We start with an antibody Fv and its target, an HTH arsR-type domain-containing protein.

The target sequence is: MLNHADAIDRIFRALADPTRRGLIERLSAGPAAVGALAEPLDMSLAAVVQHVQVLQEAGLIRTEKVGRVRTCQLAPDAFEPIREWIDARRTPWESRLDALGEVLAERSEPDQE

The starting design is: VH: QVQLVQSGAEVKKPGASVKVSCKASGYDIADYAMNWMRQAPGQGLEWMGWIALLEDLTKYADKFQGRVTFTLDTSISTAYMELSRLRSDDTAVYYCARGVLGTGAFDYWGQGTLVTVSS VL: DVVMTQSPLSLPVTLGQPASISCRSSQSLLLELDNNLLHWYLQKPGQSPQLLIYKASDRFSGVPDRFSGSGSGTDFTLKISRVEAEDVGVYYCMQGLFNPATFGQGTKLEIK

Predicted structure:
Amino acid sequence: MLNHADAIDRIFRALADPTRRGLIERLSAGPAAVGALAEPLDMSLAAVVQHVQVLQEAGLIRTEKVGRVRTCQLAPDAFEPIREWIDARRTPWESRLDALGEVLAERSEPDQE
Amino acid sequence: QVQLVQSGAEVKKPGASVKVSCKASGYDIADYAMNWMRQAPGQGLEWMGWIALLEDLTKYADKFQGRVTFTLDTSISTAYMELSRLRSDDTAVYYCARGVLGTGAFDYWGQGTLVTVSS
Amino acid sequence: DVVMTQSPLSLPVTLGQPASISCRSSQSLLLELDNNLLHWYLQKPGQSPQLLIYKASDRFSGVPDRFSGSGSGTDFTLKISRVEAEDVGVYYCMQGLFNPATFGQGTKLEIK
């Protein structure tokens, strides 16, 4: 079982490649066959299959063979570990801006202009 | 074990067509791509393309687009390459080879089929 | 198309001595950290090609360990630590990353 740190590392490594980011963006619009994913790319089918395998090993996608077609789709909650990690990295200035926004909203009331 | 056996040598005139068969045994041809290469006498290897049942895909090298057709007959585990409008510079040994999808390597090759195009 | 350039094109070797063949690609063949889609084949006299090395350095099943591959990116090397009589033939490198797949010109290894 992957611990949280290993999962984050695998996800960031998988997403460090622009081809794999493009595949994820395409799969955000819905499932697609591996052949359909490969069609717009300037690389061999073997290369696309390796990219898909990296995404699958990172837990970002699932694959299923239906007849002669291998279909890829985003895994449920694939990005949750990195979403949590990113949220934990908010800088102090981002927190101060949120607090300032609340103060400004209170001060914008008509009797207090 | 894995074996690819090709049809016998052919002699053709310019303008004719040739169809080379490649019978696979020891594995399920639906699980791999079948690649085709050729080798002119005394020359190196040239990739012609592949066919795969997984994904219902074919790919032809641009040089052969419009002249070559790959087919598969899974009922007899046999791949075919048909090359039309033959020219004398199509004289070559033609090979089928099983392609490993994850790497693009050709791990098993047929014995080759000599096609001679002469007037 | 990706051009694969082999050197030397002719390689006479004394039995029992090492041999080395270079293959250079016009574009990087590195897909992942150690996954270079560069493959080596041997075509013995009168035979079809046979796979020796795939992914630059992995020996195919049944290939003796005197054969080794190395390199990454654009520069690759096939080495034979001790040449035997059965090693005679033409060696080809091939890239499998870009369409079309392309082969080097071949290196003819002969016993001198």

Every structure and outcome here comes from computational prediction, and none has been confirmed by experiment. Binder residues carry H: for the heavy chain or L: for the light chain, and target residues have no prefix. Numbering runs sequentially along each chain, without an antibody numbering scheme.

Let's look at how the Fv sits. In CDR-H2, H:W50 rests against L45, H:L53 and H:L54 lie along R68, and H:D56 forms a salt bridge with that arginine. H:E55 hydrogen bonds to the backbone at G35, R68 and R70. From CDR-H1, H:D31 pairs with K65.

CDR-L1 covers the helix carrying A47, Q50 and H51, while its L:E32 pairs with R13 and R20. CDR-H3 also reaches Q50, and the backbone of CDR-L3 holds S44 in the loop before that helix. This is our first baseline, and any design that improves on the baseline replaces it.

## Design 1: two aspartates and an alanine

We begin with H:L54D in CDR-H2, H:G102A in CDR-H3 and L:L31D in CDR-L1. The modelled interface deteriorates sharply.

In the baseline, H:L54 lies against K65 and R68, L:L31 covers A47, Q50 and H51, and the backbone of H:G102 bonds to Q50. The variant has no reliable pose, so we cannot read its contacts. Replacing two leucines with short, charged side chains plausibly costs nonpolar packing, but we cannot separate the three mutations. The baseline stays.

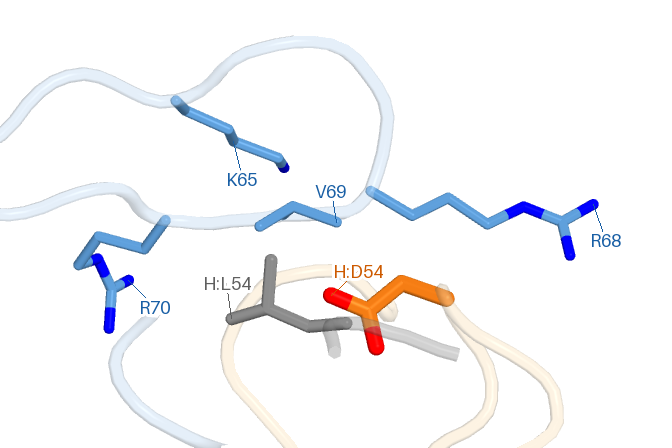
H:L54D is laid onto the baseline pose near K65, R68, V69 and R70, with the old side chain gray, the new one orange and target residues blue. These views use one predicted model apiece and draw its polar contacts as dashes; only those that persist from model to model count as bonds in the text.

## Design 2: reshaping the heavy loops

Next come H:L54I and H:E55W in CDR-H2, with H:L101I in CDR-H3, and the modelled interface deteriorates.

The isoleucines are conservative changes, and H:L101 only grazes L45, A46 and V49 to begin with. Tryptophan is the larger departure, since it cannot accept hydrogen bonds from the target backbone as glutamate can. That makes H:E55W a suspect, although the placement is too uncertain to check. We keep none of these.

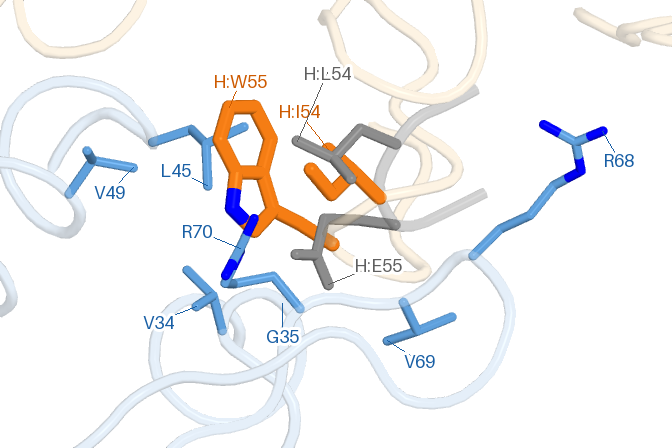
H:E55W and H:L54I are shown with V34, G35, L45, R68 and R70.

## Design 3: one hydroxyl

With the single mutation L:F98Y in CDR-L3, the modelled interface is essentially unchanged.

Phenylalanine brushes D42 and S44, and tyrosine adds only a light touch on M43. The heavy chain picks up some packing against A33, L45 and V69, with no net benefit. The hydroxyl seems tolerated, and the baseline stands.

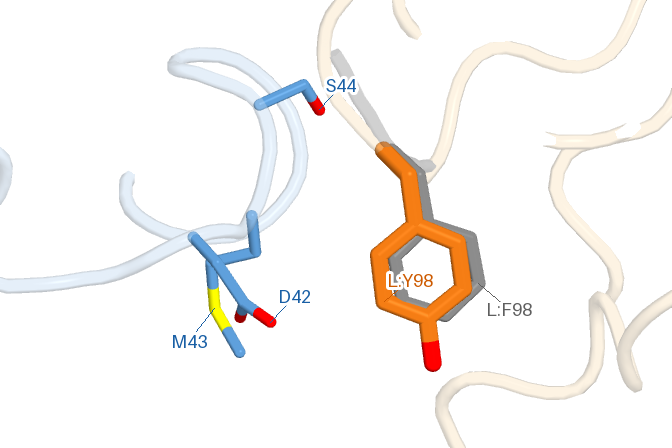
L:F98Y is shown beside D42, M43 and S44.

## Design 4: larger side chains in three loops

Now we combine H:D56W in CDR-H2, H:G104R in CDR-H3 and L:N35H in CDR-L1. The modelled interface deteriorates severely.

We have removed the aspartate that pairs with R68 and the asparagine that bonds to Q50. We have also put a long, charged arginine where glycine just reaches A46, possibly with little room to spare. Any of these could matter, and there is no dependable pose to tell us which. All three are dropped.

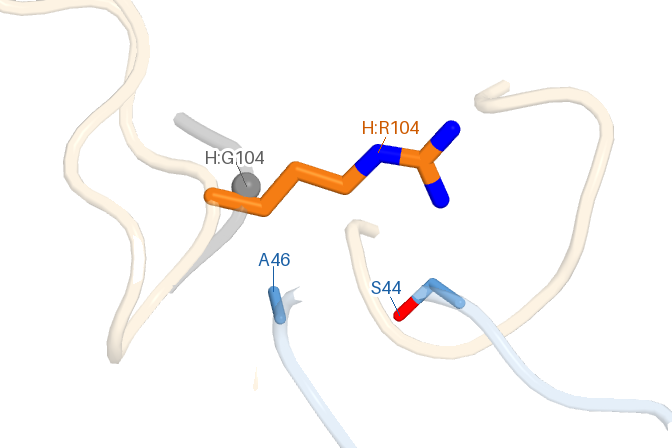
H:G104R is shown with S44 and A46.

## Design 5: a lysine in CDR-H3

On its own, H:G102K improves the modelled interface.

Both glycine and lysine hydrogen bond to Q50 through their backbone. Elsewhere, L:E32 comes close to the like-charged D17, which should hardly help. So the gain belongs to this mutation, but the contacts do not explain it. H:K102 joins the baseline.

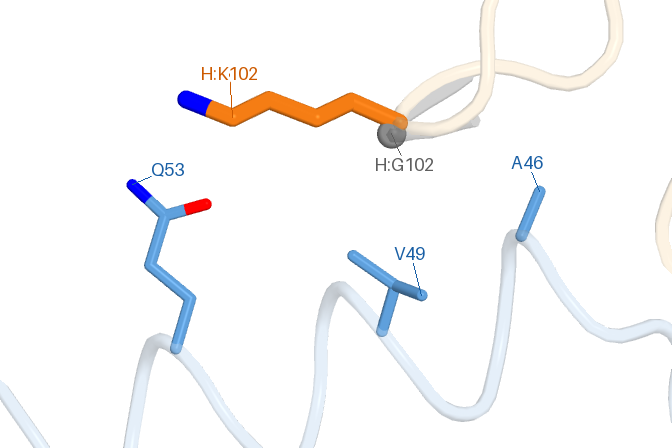
H:G102K is shown with A46, V49 and Q53.

## Design 6: neighboring tryptophans

When we introduce H:L54W and H:E55W together with H:G104I, the modelled interface deteriorates steeply.

In this baseline H:L54 makes only glancing contacts, as does H:G104. H:E55, however, sits against A33 and V69 and bonds to the backbone of V34, G35, R68 and R70. Two bulky rings probably cannot preserve that polar arrangement, though no trustworthy pose emerges to confirm it. We return to design 5.

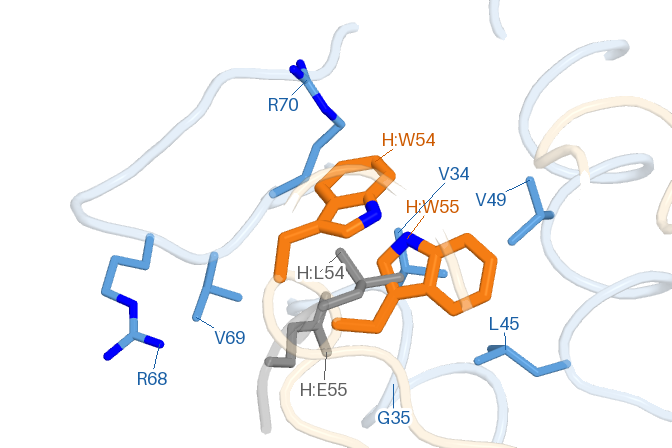
H:E55W and H:L54W appear with V34, G35, L45, V49 and R68 through R70.

## Design 7: around the light loops

Here we make L:L33E in CDR-L1, with L:F98Y and L:A101L in CDR-L3. The modelled interface improves.

L:F98 rests on D42 in the baseline, and tyrosine extends that packing to M43. L:L101 just reaches S44, where alanine has no lasting contact, and neither residue at L:33 engages the target steadily. The close approach of L:E32 to D17 disappears, as does a hydrogen bond from L:L97 to S44.

Broader packing and less repulsion may account for the gain. Remember, though, that L:F98Y alone is neutral in design 3, so we cannot simply credit the tyrosine. All three mutations go forward.

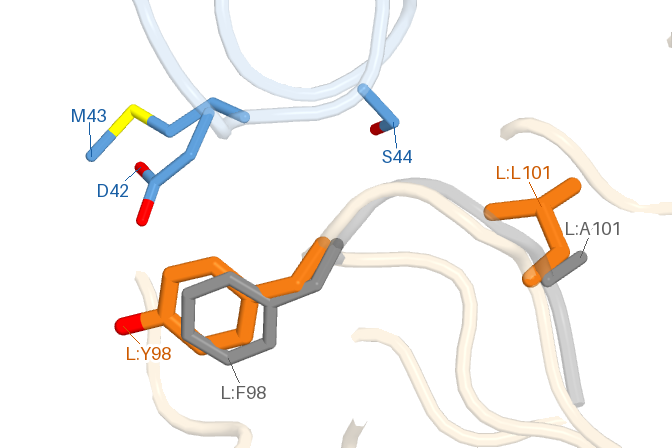
L:F98Y and L:A101L are shown beside D42, M43 and S44.

## Design 8: glycine in CDR-L3

Take that ring away with L:Y98G, and the modelled interface deteriorates.

Packing against D42 and M43 fades to faint contact. Across the interface, H:D56 loses its salt bridge with R68, although H:L54 settles against that arginine and L:L97 regains its bond to S44. This single mutation suggests that a ring at L:98 is useful, perhaps both covering the target loop and steadying CDR-L3. We keep the tyrosine.

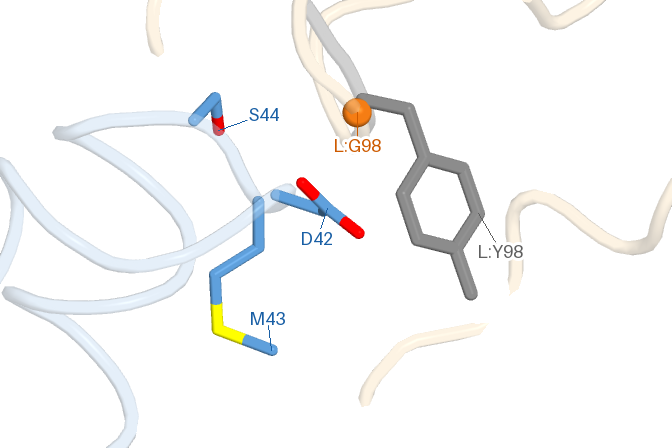
L:Y98G is shown with D42, M43 and S44.

## Design 9: three heavy-chain mutations

The next design carries H:L54I, H:D56G and H:K102A, and its modelled interface deteriorates.

Isoleucine gains packing on R68 and V69, but glycine gives up the salt bridge to R68. H:L53 also leaves R68, and H:E55 loses its bonds to V34 and R68. Alanine at H:102 retains the backbone bond to Q50, while removing the lysine that helps in design 5. Either loop could be responsible, and design 7 remains the baseline.

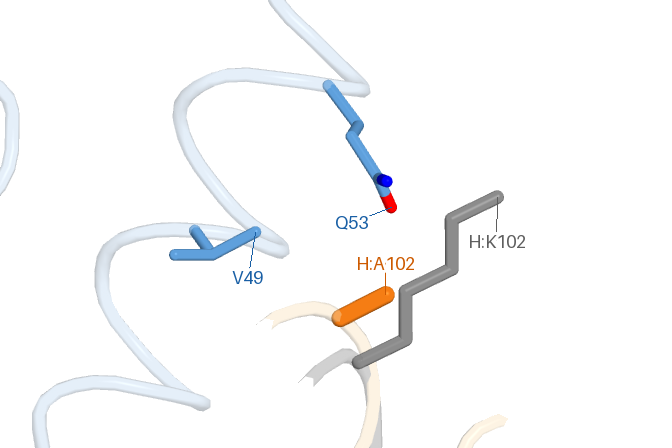
H:K102A is shown near V49 and Q53.

## Design 10: asparagine, proline and leucine

With H:D28N in CDR-H1, H:L53P in CDR-H2 and L:N99L in CDR-L3, the modelled interface deteriorates.

H:28 has no stable target contact either way, and proline at H:53 still rests on R68. Leucine at L:99 keeps the backbone bond to D42 and trades a hydrogen bond to M43 for packing along D42 to S44. The contacts give no clear cause, though proline might strain its loop or leucine might fit awkwardly. Nothing is carried forward.

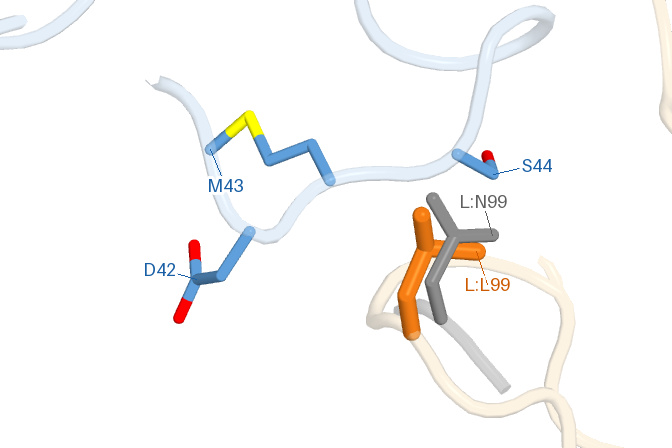
L:N99L appears alongside D42, M43 and S44.

## Design 11: CDR-H2 and CDR-L1 together

Now consider H:L53Y, H:D56G and L:L31V. Together they make the modelled interface deteriorate.

Both heavy-chain positions lose their hold on R68, and H:E55 lets go of the stretch from R68 to R70. The shorter valine only skims Q50 and H51, whereas leucine covers both and A47 too. New contacts elsewhere, with E39, A46 and D42, apparently fail to make up for loosening two patches at once. The baseline is unchanged.

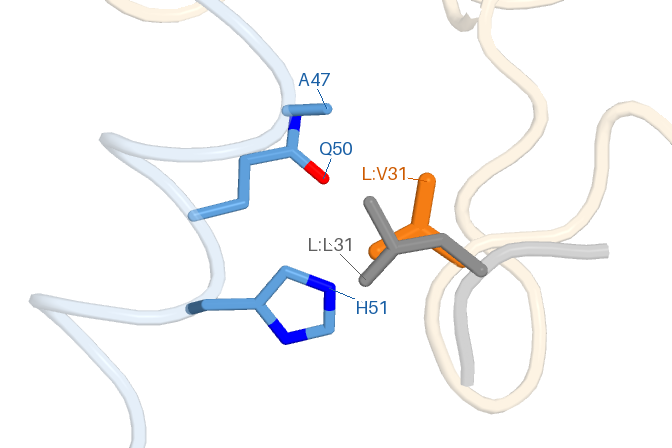
L:L31V is shown with A47, Q50 and H51.

## Design 12: one glutamate out, another in

We try H:L53V, H:E55S and L:Y98E, and the modelled interface deteriorates by a wide margin.

Valine maintains the packing on R68. Serine, however, merely brushes G35, so the whole network around H:E55 is gone, and the H:D56 salt bridge goes too. At L:98, glutamate gives up the ring's packing and puts a negative charge near D42. Lost reach at H:55 and unsuitable chemistry at L:98 are both likely contributors. We stay with design 7.

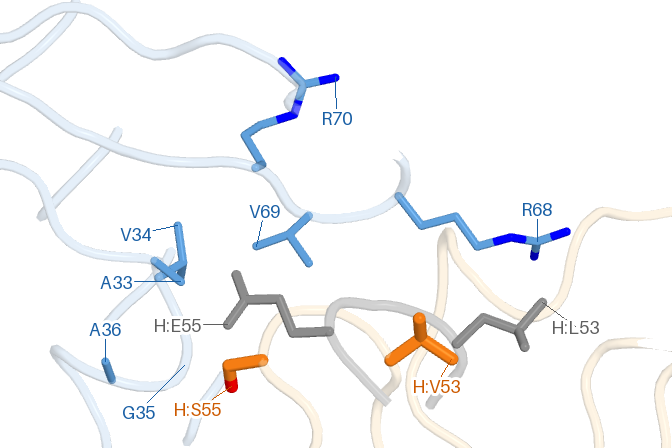
H:E55S and H:L53V are shown with A33 through A36 and R68 through R70.

## Design 13: arginine, tyrosine and isoleucine

This time the mutations are H:L57R in CDR-H2, L:L37Y in CDR-L1 and L:L101I in CDR-L3. The modelled interface deteriorates.

Arginine keeps the contact with G35, adds A36 and forms a salt bridge with E39. Tyrosine shifts the packing at L:37 from A47 to A46, and L:101 still just grazes S44. Meanwhile H:L53 leaves R68, and H:E55 loses its bonds to R68 and R70. An attractive new salt bridge, it seems, need not pay for disturbed contacts nearby. We set these aside.

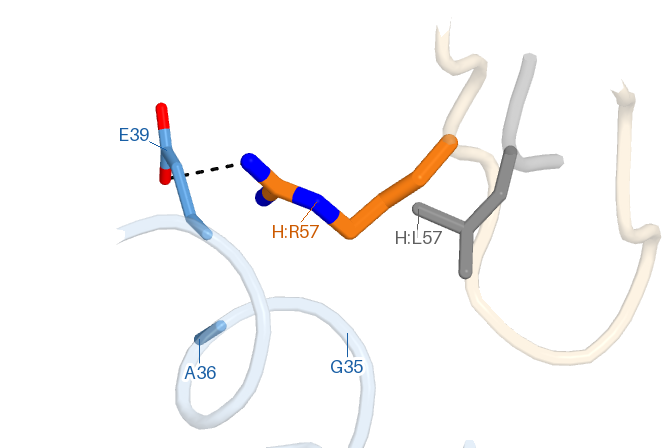
H:L57R is shown with G35, A36 and E39.

## Design 14: smaller side chains in three loops

Next we make H:W50P in CDR-H2, L:L37T in CDR-L1 and L:N99A in CDR-L3. The modelled interface improves.

Each position gives something up. H:50 leaves L45, L:37 leaves A47, and L:99 loses its bond to M43 while keeping the backbone bond to D42. But look at the rest of CDR-H2. H:L54 now pairs backbone to backbone with R70, and H:E55 does the same with G35 while settling against L45. In exchange, H:L53 leaves R68, and H:E55 loses its packing on A33 and its bond to V34.

Removing bulk may let the loop seat differently, though no single mutation can claim the effect. This becomes the baseline.

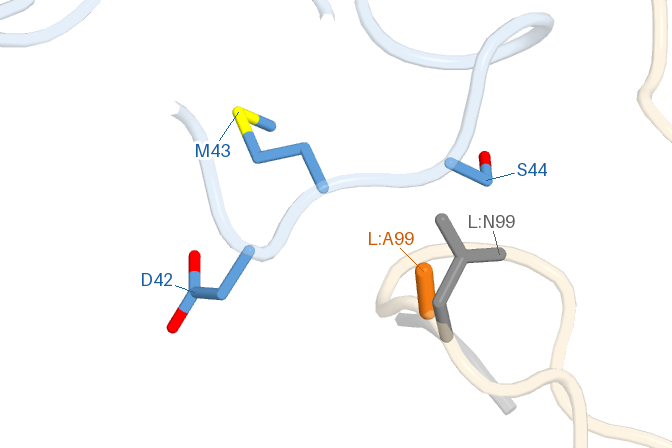
L:N99A is shown beside D42, M43 and S44.

## Design 15: a tryptophan and two hydroxyls

On that background, H:L54W, L:Y98S and L:L101T make the modelled interface deteriorate sharply.

Tryptophan lies against V34, V49 and R70, but without leucine's K65 contact or its backbone bond to R70. H:E55 loses its backbone pairing with G35 and its packing on L45, and H:D56 leaves V69. Serine at L:98 swaps packing on D42 for a hydrogen bond to its backbone, while L:101 remains marginal. The large ring may displace CDR-H2, and losing the tyrosine probably adds to the cost. None of the three is kept.

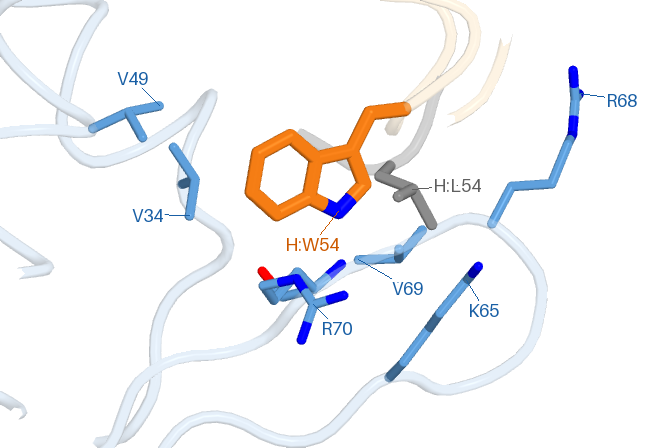
H:L54W is shown among V34, V49, K65 and R68 through R70.

## What the predictions favor

Design 14 is the best of the series, with a confidently modelled interface that is greatly improved over the start. It carries H:W50P, H:G102K, L:L33E, L:L37T, L:F98Y, L:N99A and L:A101L.

Its sequence is: VH: QVQLVQSGAEVKKPGASVKVSCKASGYDIADYAMNWMRQAPGQGLEWMGPIALLEDLTKYADKFQGRVTFTLDTSISTAYMELSRLRSDDTAVYYCARGVLKTGAFDYWGQGTLVTVSS VL: DVVMTQSPLSLPVTLGQPASISCRSSQSLLLEEDNNTLHWYLQKPGQSPQLLIYKASDRFSGVPDRFSGSGSGTDFTLKISRVEAEDVGVYYCMQGLYAPLTFGQGTKLEIK

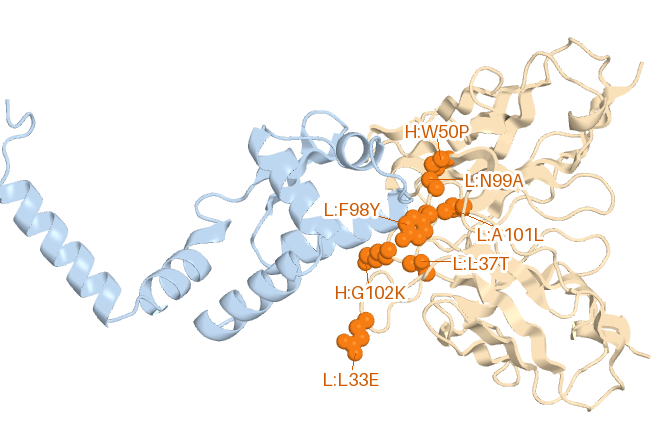
The whole final complex shows the target in pale blue and the binder in pale orange, with side chains that differ from the start as orange spheres.

So what does this target want? In CDR-H2, the predictions favor close backbone pairing, with leucine at H:54 bonding to R70 and glutamate at H:55 bonding to G35. Beside them, H:D56 rests on V69, H:L57 covers G35 and L45, and H:K59 bonds to the backbone of E39.

Along the helix from L45 to H51, they favor leucines at H:101 and L:31 for nonpolar packing, with the polar L:N35 bonding to Q50. The acidic L:E32 pairs with R20, and lysine is preferred to glycine at H:102 for reasons the contacts leave open. At the D42 to S44 loop, they favor an aromatic ring at L:98, flanked by backbone hydrogen bonds from L:G96, L:L97 and the small L:A99.

The clearest thing to avoid is stripping the ring from L:98. Designs that put tryptophan at H:54, replace H:E55 or H:D56, shorten L:L31 or enlarge H:G104 also fare worse, although those mutations always come in combination with others. Overall, the predictions favor side chains that let the binder's loops meet the target's backbone, even at the cost of some individual contacts.